The surface this antibody covers runs across the strands, loops and helices of a DUF2442 domain-containing protein from Pseudomonadota, mixing exposed hydrophobic side chains with acidic ones. Every structure and binding outcome here is a computed prediction, and none comes from an assay.

Target sequence: MDWDVVKVKPLDGYRLHLKLADGKEGIVDLTPLLSKKGFQELQDRDYFCRVFPFLGALTWPNGQDISPEWVLEHLTPNTEEVPV

Starting antibody Fv: VH: QVQLVQSGAEVKKPGASVKVSCKASGYTFTSSGINWMRQAPGQGLEWMGWIKTFKGGTTYADKFQGRVTFTLDTSISTAYMELSRLRSDDTAVYYCARLNRGIPSSGFRLDIWGQGTLVTVSS VL: DVVMTQSPLSLPVTLGQPASISCRSSQSLSPNPGLNALHWYLQKPGQSPQLLIYLASRRFSGVPDRFSGSGSGTDFTLKISRVEAEDVGVYYCMQYLTYLGTFGQGTKLEIK

The two are predicted to dock like this:
Amino acid sequence: MDWDVVKVKPLDGYRLHLKLADGKEGIVDLTPLLSKKGFQELQDRDYFCRVFPFLGALTWPNGQDISPEWVLEHLTPNTEEVPV
Amino acid sequence: QVQLVQSGAEVKKPGASVKVSCKASGYTFTSSGINWMRQAPGQGLEWMGWIKTFKGGTTYADKFQGRVTFTLDTSISTAYMELSRLRSDDTAVYYCARLNRGIPSSGFRLDIWGQGTLVTVSS
Amino acid sequence: DVVMTQSPLSLPVTLGQPASISCRSSQSLSPNPGLNALHWYLQKPGQSPQLLIYLASRRFSGVPDRFSGSGSGTDFTLKISRVEAEDVGVYYCMQYLTYLGTFGQGTKLEIK
Repeated sequence: MDWDVVKVKPLDGYRLHLKLADGKEGIVDLTPLLSKKGFQELQDRDYFCRVFPFLGALTWPNGQDISPEWVLEHLTPNTEEVPV
Repeated sequence: QVQLVQSGAEVKKPGASVKVSCKASGYTFTSSGINWMRQAPGQGLEWMGWIKTFKGGTTYADKFQGRVTFTLDTSISTAYMELSRLRSDDTAVYYCARLNRGIPSSGFRLDIWGQGTLVTVSS
Repeated sequence: DVVMTQSPLSLPVTLGQPASISCRSSQSLSPNPGLNALHWYLQKPGQSPQLLIYLASRRFSGVPDRFSGSGSGTDFTLKISRVEAEDVGVYYCMQYLTYLGTFGQGTKLEIK
């Protein structure tokens, strides 16, 4: 799927650099989600970094995930020369 | 309150086509995918494929490739499954289900199912 | 093609006793350590299927705690600690490792 996440790289804080199936790249900041039920475990930096793409979603080993649809709504597009 | 409501039963002859609708309510339709399954009488569940409701990307099971088409009308929160060149062994109850990948913690699950649509193919 | 094999296919159980259903996949359902793309559904008589367990071990909202799932890789188990009359129906395991799912054959649970 064009908007599927295919690559993810953890950045400083709780930000992720993402590559989508259509070649677009960008950054999402997950800080607003860390207080939500089911997501507090991501506050552990080592655990946060264990994110991987699975079926186009951002996924963690204990079952947290974030849909590609949410990603598209909150992605800061890297279509210009924006520093990472 | 979250529901998927399917169109009514159909009786078709071999060689015809059938189009089953699946209308969503109680959630943001474009936030999840719609999956299609069928169940022949006395048989188990068979996955046919799915459609992403955000931009309409489709995946079909190999068995149905070339005979099934999934489409959307997002203005009325409705997904469609059309199966062509029907055979008697296509007689089944057809289900739609929501692939909930929501936030937080979604888990890639079919959490809401339609009531099913019986399609009978007979000469 | 991921093949899902359930056993037993028919499971008569005395009310109040435990039940156990096995599901085996033809390949590992673990895309990453700690995650298994295996789900369990119950289809009660005359009803649409309903989700019970997702990601091998997580109970869906409203599912009683007498239902539990376990296993990893290729071998998975659904357990009911004490069967109740409302648990009658056909249980399906389902893999969703790729963009296409595959169901097991189903296990018909009946009260004997």

Numbering runs sequentially along each chain. Antibody residues are marked heavy or light, and all others belong to the target.

At the start, heavy CDR3 lies against Leu33, Phe39, Ile66 and Trp70 and hydrogen-bonds to Asp65. Heavy CDR2 covers Met1, Trp3 and the helix around Glu69, while the light chain meets Phe52, Phe54 and Leu55. Each candidate is built on the running best and compared with it.

## Candidate 1: Heavy CDR3 hydrophobics

Should I prioritize heavy I103L/F108W when choosing binders to make?

Result: No particular reason; predicted binding is about the same, and the starting design stays.

Leucine at heavy 103 keeps Ile66 but trades Leu33 and Trp70 for Phe39. Tryptophan at heavy 108 keeps Phe54 and trades Ala57 for Leu55. Exchanging hydrophobic contacts may leave little net gain.

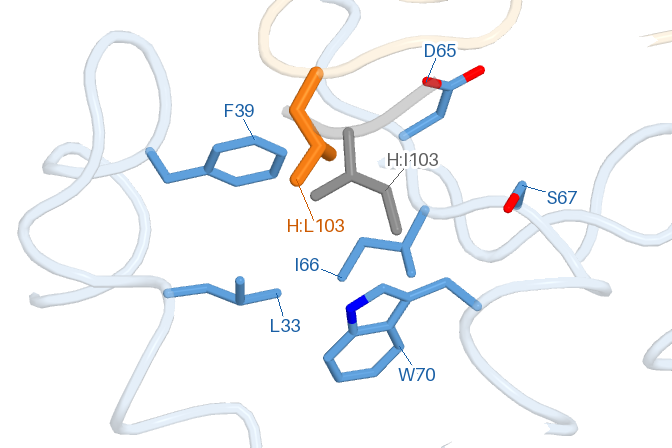
Heavy I103L, with the old side chain gray, the new one orange, and target residues including Leu33, Phe39 and Ile66 blue. The close-ups each come from a single predicted structure, whose polar contacts are dashed; a bond that most other predictions lack is treated as absent in the text.

## Candidate 2: A larger ring

Would light Y96W strengthen the antibody's grip?

Result: Yes, it strengthens predicted binding and becomes the running best.

Light Tyr96 only grazes Phe54 and Leu55, whereas tryptophan settles against Leu55. This lone edit earns the credit, probably because its broader ring covers more of the leucine.

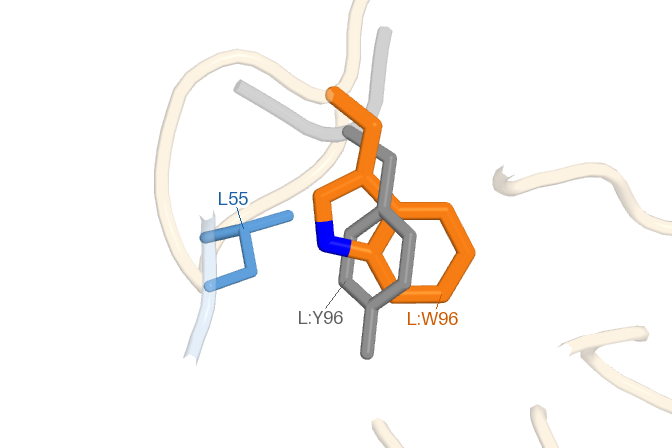
Light Y96W beside target Leu55.

## Candidate 3: Three polar positions

Does heavy S106Y with light N32V/R58I improve, impair or maintain binding?

Result: It likely impairs binding, the prediction says, so the edits are dropped.

Heavy Tyr106 keeps serine's backbone hydrogen bond to Asp65, adds a bond to the Gly38 backbone and rests on Gln64. Light Val32 still meets Phe52. Light Ile58, however, cannot reproduce arginine's hydrogen bond to the Asn62 backbone, a plausible cost.

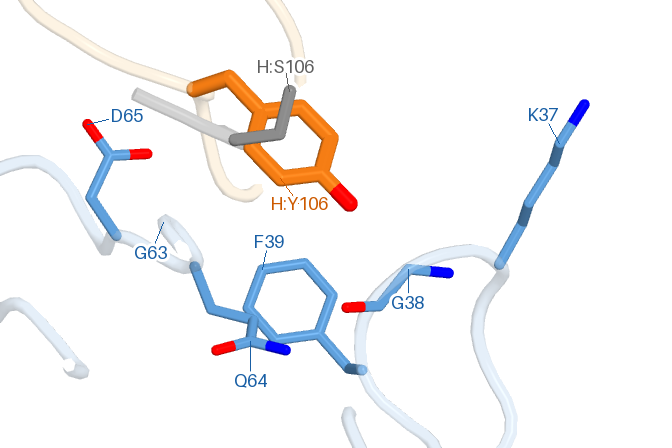
Heavy S106Y with target Gly38, Gln64 and Asp65.

## Candidate 4: Proline in heavy CDR3

Should I prioritize heavy K52R/S106P with light L97I?

Result: Yes; predicted binding rises, and all three edits carry forward.

Heavy Arg52 stays on Met1 but loses lysine's salt bridge to Asp4. Heavy Pro106 gives up a backbone bond to Asp65 and lies against Gly63. Light Ile97 packs against Phe54, which leucine only brushes.

Nearby, heavy Ser105 and heavy Gly107 lose bonds to Asp65, while heavy Ile103 gains Leu33 and Ile66 and heavy Arg101 bonds to the Leu55 backbone. Better packing, perhaps with a stiffer loop, may outweigh the polar losses.

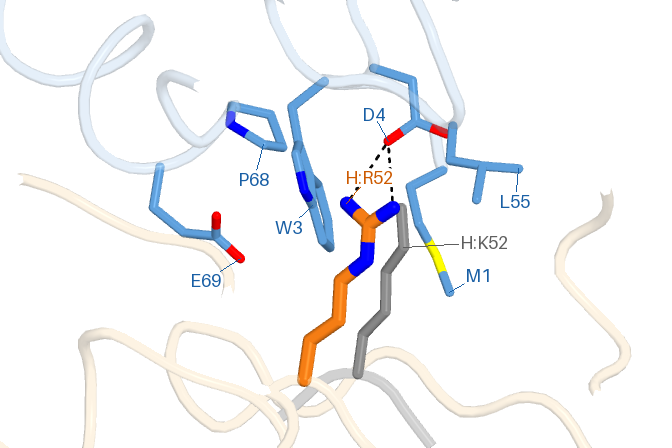
Heavy K52R with target Met1, Trp3 and Asp4.

## Candidate 5: Two modest swaps

Would light R58K/G101S tighten the hold on the target?

Result: Yes, modelled binding strengthens, making this the running best.

Light Lys58 bonds to the Asn62 backbone just as arginine does, though without arginine's packing on that residue. Light 101 has no steady target contact either way. These contacts do not explain the gain.

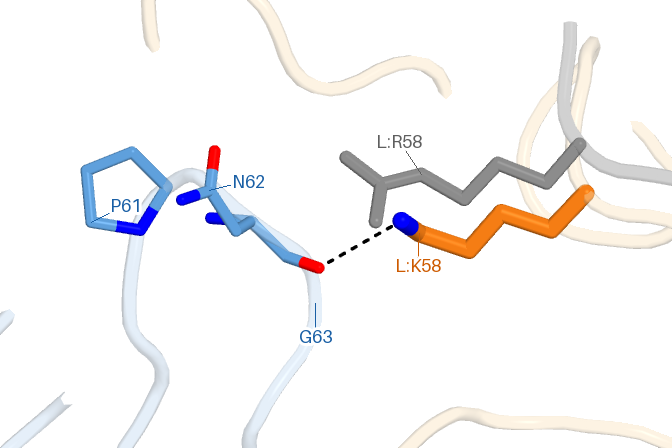
Light R58K with target Pro61, Asn62 and Gly63.

## Candidate 6: Across three loops

What is the estimated effect of heavy F54Y with light L55D/T98I?

Result: Predicted binding is severely impaired, and the running best stands.

Beforehand, heavy Phe54 rests on Glu69 and Leu72, light Leu55 skims Gly63, and light Thr98 skims target Leu55. The edited antibody cannot be placed with confidence, leaving no new contacts to compare. An added negative charge may suit this acidic target poorly, but that is conjecture.

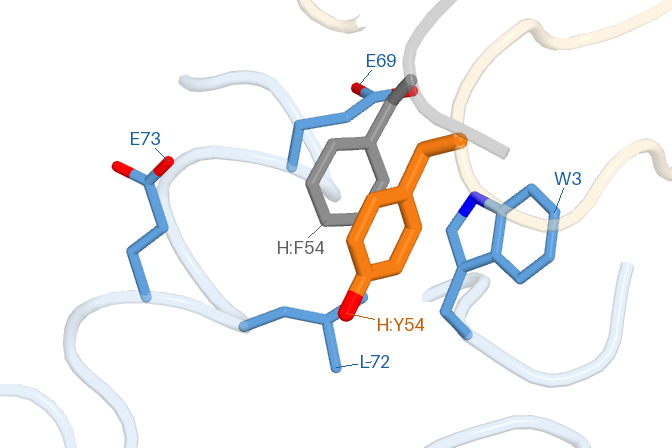
Heavy F54Y with target Trp3, Glu69, Leu72 and Glu73.

## Candidate 7: Three new aromatics

Is heavy G57F/R101Y with light N32W worth prioritizing?

Result: No, deprioritize it; computed binding falls.

Heavy Phe57 packs against Met1 and Trp3, which glycine hardly reaches, and light Trp32 adds Pro61 to the existing Phe52 contact. Heavy Tyr101 exchanges arginine's Leu55 backbone bond and Pro68 packing for a Glu69 bond and Ser67 packing. Heavy Gly107 also loses a backbone bond to Gly63. The new rings may not repay the lost bonds and positive charge.

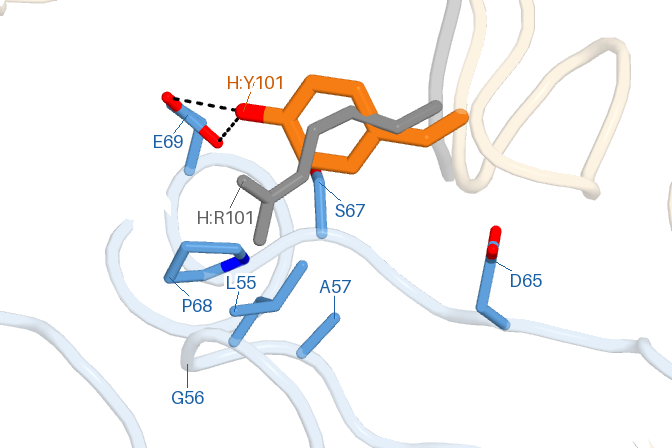
Heavy R101Y with target Leu55, Ser67, Pro68 and Glu69.

## Candidate 8: Neighbors in heavy CDR3

Would heavy G102A/I103T strengthen the grip?

Result: No, predicted binding stays roughly where it is, and neither edit is kept.

Heavy Ala102 loses glycine's backbone bond to Asp65. Heavy Thr103 retains Leu33, Ile66 and Trp70 and bonds to the Ser67 backbone. It lets go of Phe39, which heavy Pro104 picks up, so gains and losses seem to balance.

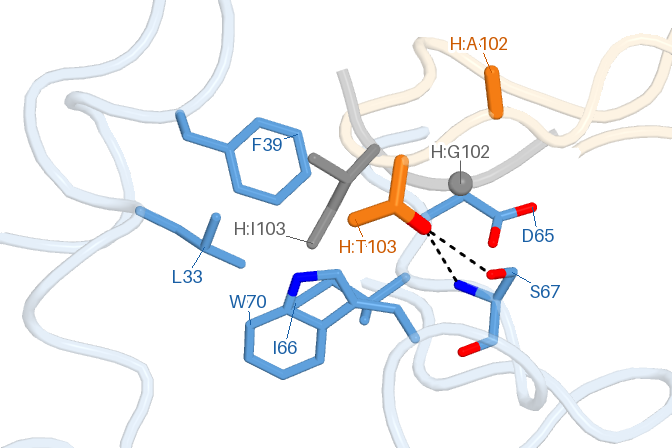
Heavy G102A/I103T with target Leu33, Asp65, Ser67 and Trp70.

## Candidate 9: Tryptophan in light CDR1

Does light L35W/T98L improve, impair or maintain binding?

Result: It is predicted to impair binding sharply and is set aside.

Light Trp35 extends beyond leucine's Phe52 contact to Phe54, Thr59 and Pro61, while light 98 remains peripheral. But light Pro31 loses Phe52 and Phe54, and light Ala37 loses Phe54. The bulky ring may win its contacts by displacing its neighbors.

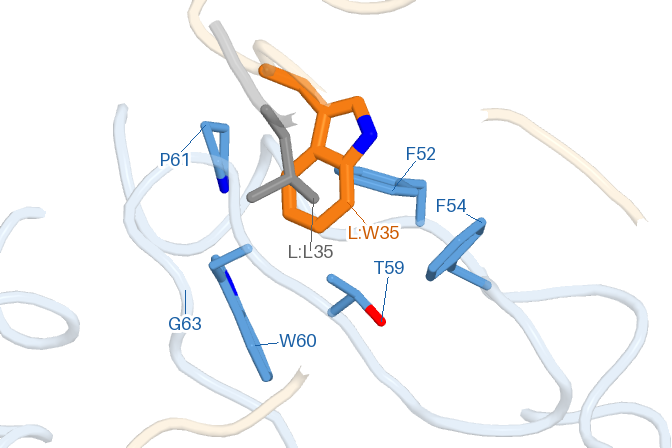
Light L35W with target Phe52, Phe54, Thr59 and Pro61.

## Candidate 10: An isomer and a hydroxyl

Should light L35I/Y99F move up my list?

Result: No particular reason; expected binding is about the same, so the running best stays.

Light Ile35 keeps Phe52 and adds Pro61. Without tyrosine's hydroxyl, light Phe99 loses hydrogen bonds to Asp4 and the backbones of Leu55 and Gly56, but still lies on Leu55. Those bonds may be worth little, or the added packing may compensate.

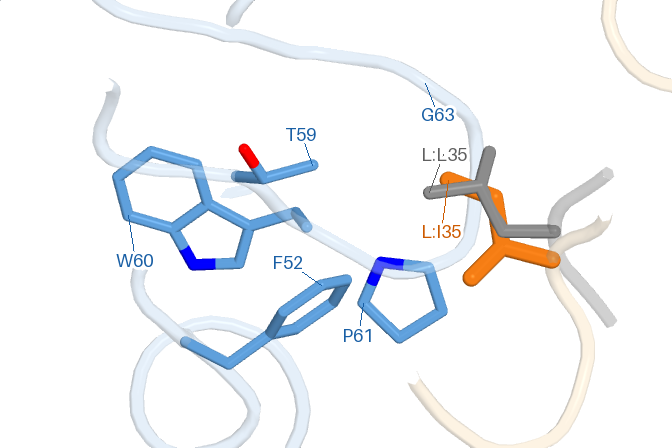
Light L35I with target Phe52, Thr59 and Pro61.

## Candidate 11: Earlier side chains

Would heavy R52K with light W96Y/I97L give a firmer hold?

Result: No, the modelled grip weakens, and these reversions are discarded.

Heavy Lys52 regains the Asp4 salt bridge, but light Tyr96 and light Leu97 only graze Phe54 and Leu55, where their predecessors pack. Together with candidate 2, this suggests that light CDR3 packing matters more than the salt bridge.

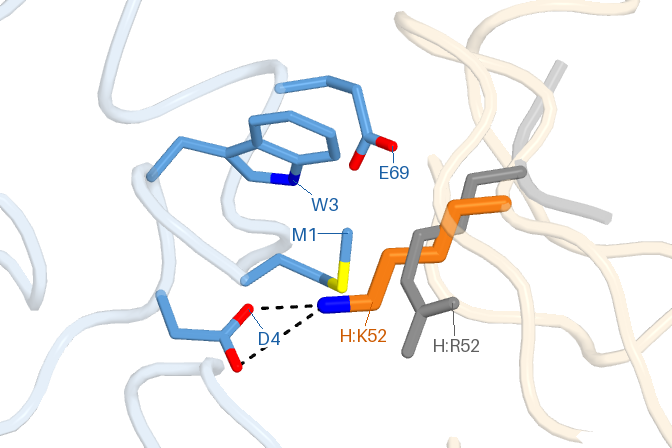
Heavy R52K with target Met1, Trp3 and Asp4.

## Candidate 12: Serine and lysine

How is heavy G102S with light Y99K expected to affect binding?

Result: It likely maintains predicted binding, and the running best is unchanged.

Heavy Ser102 loses glycine's Asp65 bond. Light Lys99 gives up tyrosine's hydrogen bonds and packing, merely brushing Met1, Asp4 and Leu55. The contacts do not explain why this costs so little, though both positions have tolerated edits before.

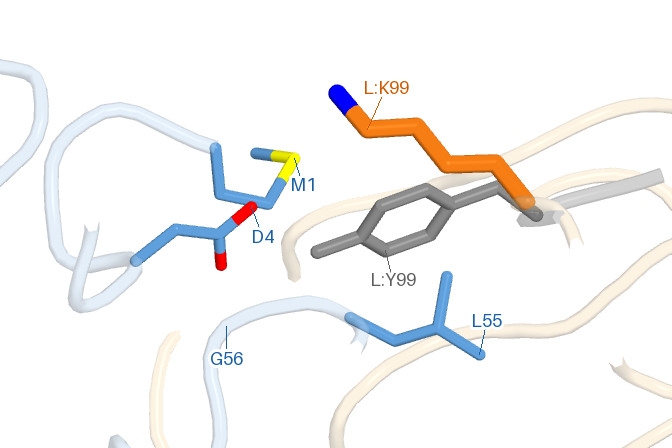
Light Y99K with target Met1, Asp4, Leu55 and Gly56.

## Candidate 13: Both CDR3 loops

Should I prioritize heavy I103L with light L100P?

Result: Yes; predicted binding rises, and this becomes the running best.

Heavy Leu103 keeps Leu33 and Phe39 while leaving Ile66 and Trp70 for Lys36. Heavy Pro106 gains Gly38, and the heavy Phe108 backbone bonds to Asp65. Light 100 has no steady contact before or after, and light Tyr99 loses its Asp4 and Gly56 bonds.

Heavy I103L also appears in the neutral candidate 1, so the gain may depend on the surrounding edits or on light Pro100 shaping its loop.

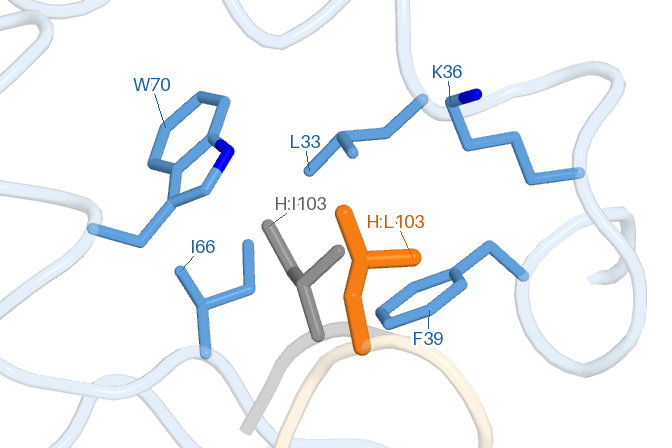
Heavy I103L with target Leu33, Lys36, Phe39, Ile66 and Trp70.

## Candidate 14: A ring and an acid

Would heavy R52Y/P106D strengthen the grip?

Result: No, the computed grip is far weaker, and both edits are dropped.

Heavy Tyr52 adds Pro68 and Glu69 to arginine's Met1 and Trp3 contacts. Heavy Asp106 loses proline's packing against Gly38, Phe39 and Gln64, and heavy Gly102 and heavy Gly107 lose their backbone bonds to Asp65. A carboxylate near Asp65 may repel it and unsettle the loop, though neither edit is tested alone.

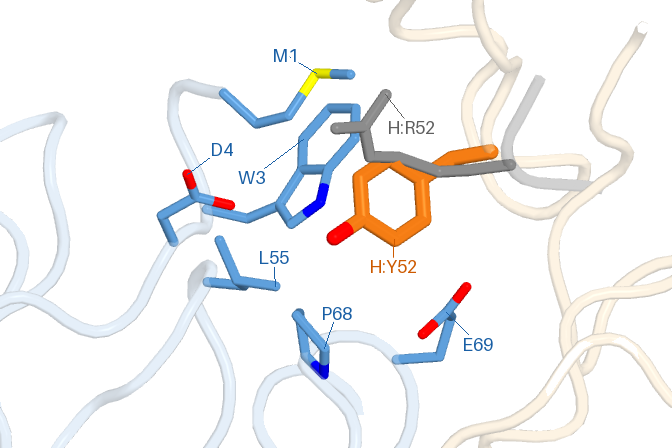
Heavy R52Y with target Met1, Trp3, Pro68 and Glu69.

## Candidate 15: Paired tyrosines

Does heavy G102Y/P106Y improve, impair or maintain binding?

Result: It likely impairs binding in the model, so the running best stands.

Heavy Tyr102 loses glycine's Asp65 bond and finds no steady partner. Heavy Tyr106 meets Gly63 and Gln64 and bonds to Asp65 through its backbone, but gives up Gly38 and Phe39. Heavy Arg101 loses Pro68, and heavy Phe108 its Asp65 bond. Two large rings may distort the loop's fit.

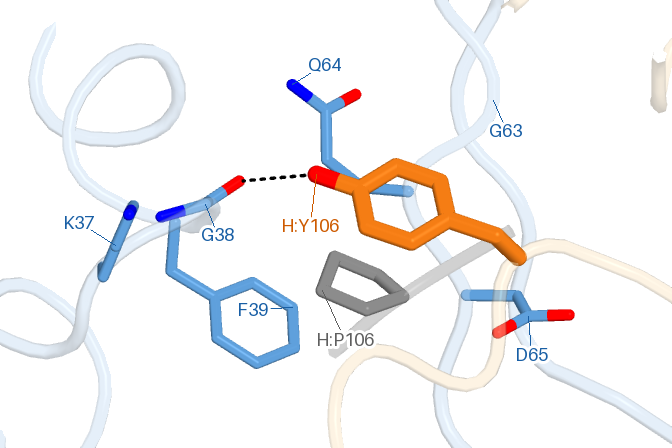
Heavy P106Y with target Gly38, Phe39, Gln64 and Asp65.

## Candidate 16: Moving the aromatic

Is light K58R/W96V/I97Y one to prioritize?

Result: No, deprioritize it; predicted binding falls steeply.

Light Arg58 keeps the Asn62 backbone bond, and light Tyr97 still meets Phe54. Light Val96, however, hardly reaches Leu55, where tryptophan packs, and heavy Phe108 loses Leu55 too. Uncovering that leucine is a plausible cause, although all three edits could contribute.

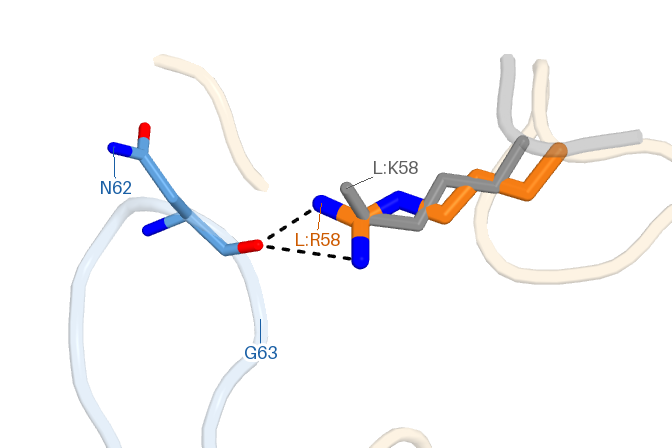
Light K58R with target Asn62 and Gly63.

## What this target wants

The overall best is candidate 13, carrying heavy K52R/I103L/S106P and light R58K/Y96W/L97I/L100P/G101S. Its predicted binding is far better than the starting design's, and its interface is modelled with confidence.

Final sequence: VH: QVQLVQSGAEVKKPGASVKVSCKASGYTFTSSGINWMRQAPGQGLEWMGWIRTFKGGTTYADKFQGRVTFTLDTSISTAYMELSRLRSDDTAVYYCARLNRGLPSPGFRLDIWGQGTLVTVSS VL: DVVMTQSPLSLPVTLGQPASISCRSSQSLSPNPGLNALHWYLQKPGQSPQLLIYLASKRFSGVPDRFSGSGSGTDFTLKISRVEAEDVGVYYCMQWITYPSTFGQGTKLEIK

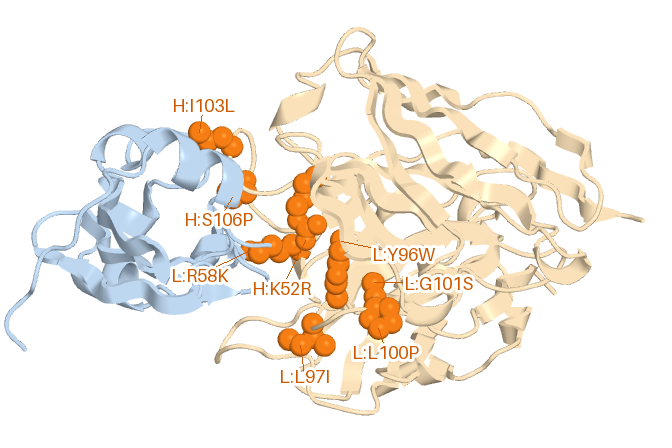
The final complex, with the target pale blue, the antibody pale orange and side chains that differ from the start as orange spheres.

The predictions favor snug hydrophobic cover over Phe52, Phe54 and Leu55. Tryptophan at light 96 has the clearest support, accompanied by isoleucine at light 97 and a medium aliphatic side chain at light 35.

In heavy CDR3, they favor a compact residue at heavy 103 against Leu33, proline at heavy 106, and backbone hydrogen bonds to Asp65. Around this core, heavy Arg52 covers Met1 and Trp3, heavy Phe54 lies on the Glu69 helix, heavy Arg101 meets Pro68, and light Lys58 bonds to the Asn62 backbone. These preferences rest on grouped edits and are less certain. Bonds to Asp4 appear dispensable.

The predictions disfavor combinations that shrink light 96, crowd light 35, put aspartate or tyrosine at heavy 106, or remove the hydrogen-bond donor at light 58. A bigger side chain seems to help most when it reaches poorly covered surface and leaves its neighbors' contacts intact.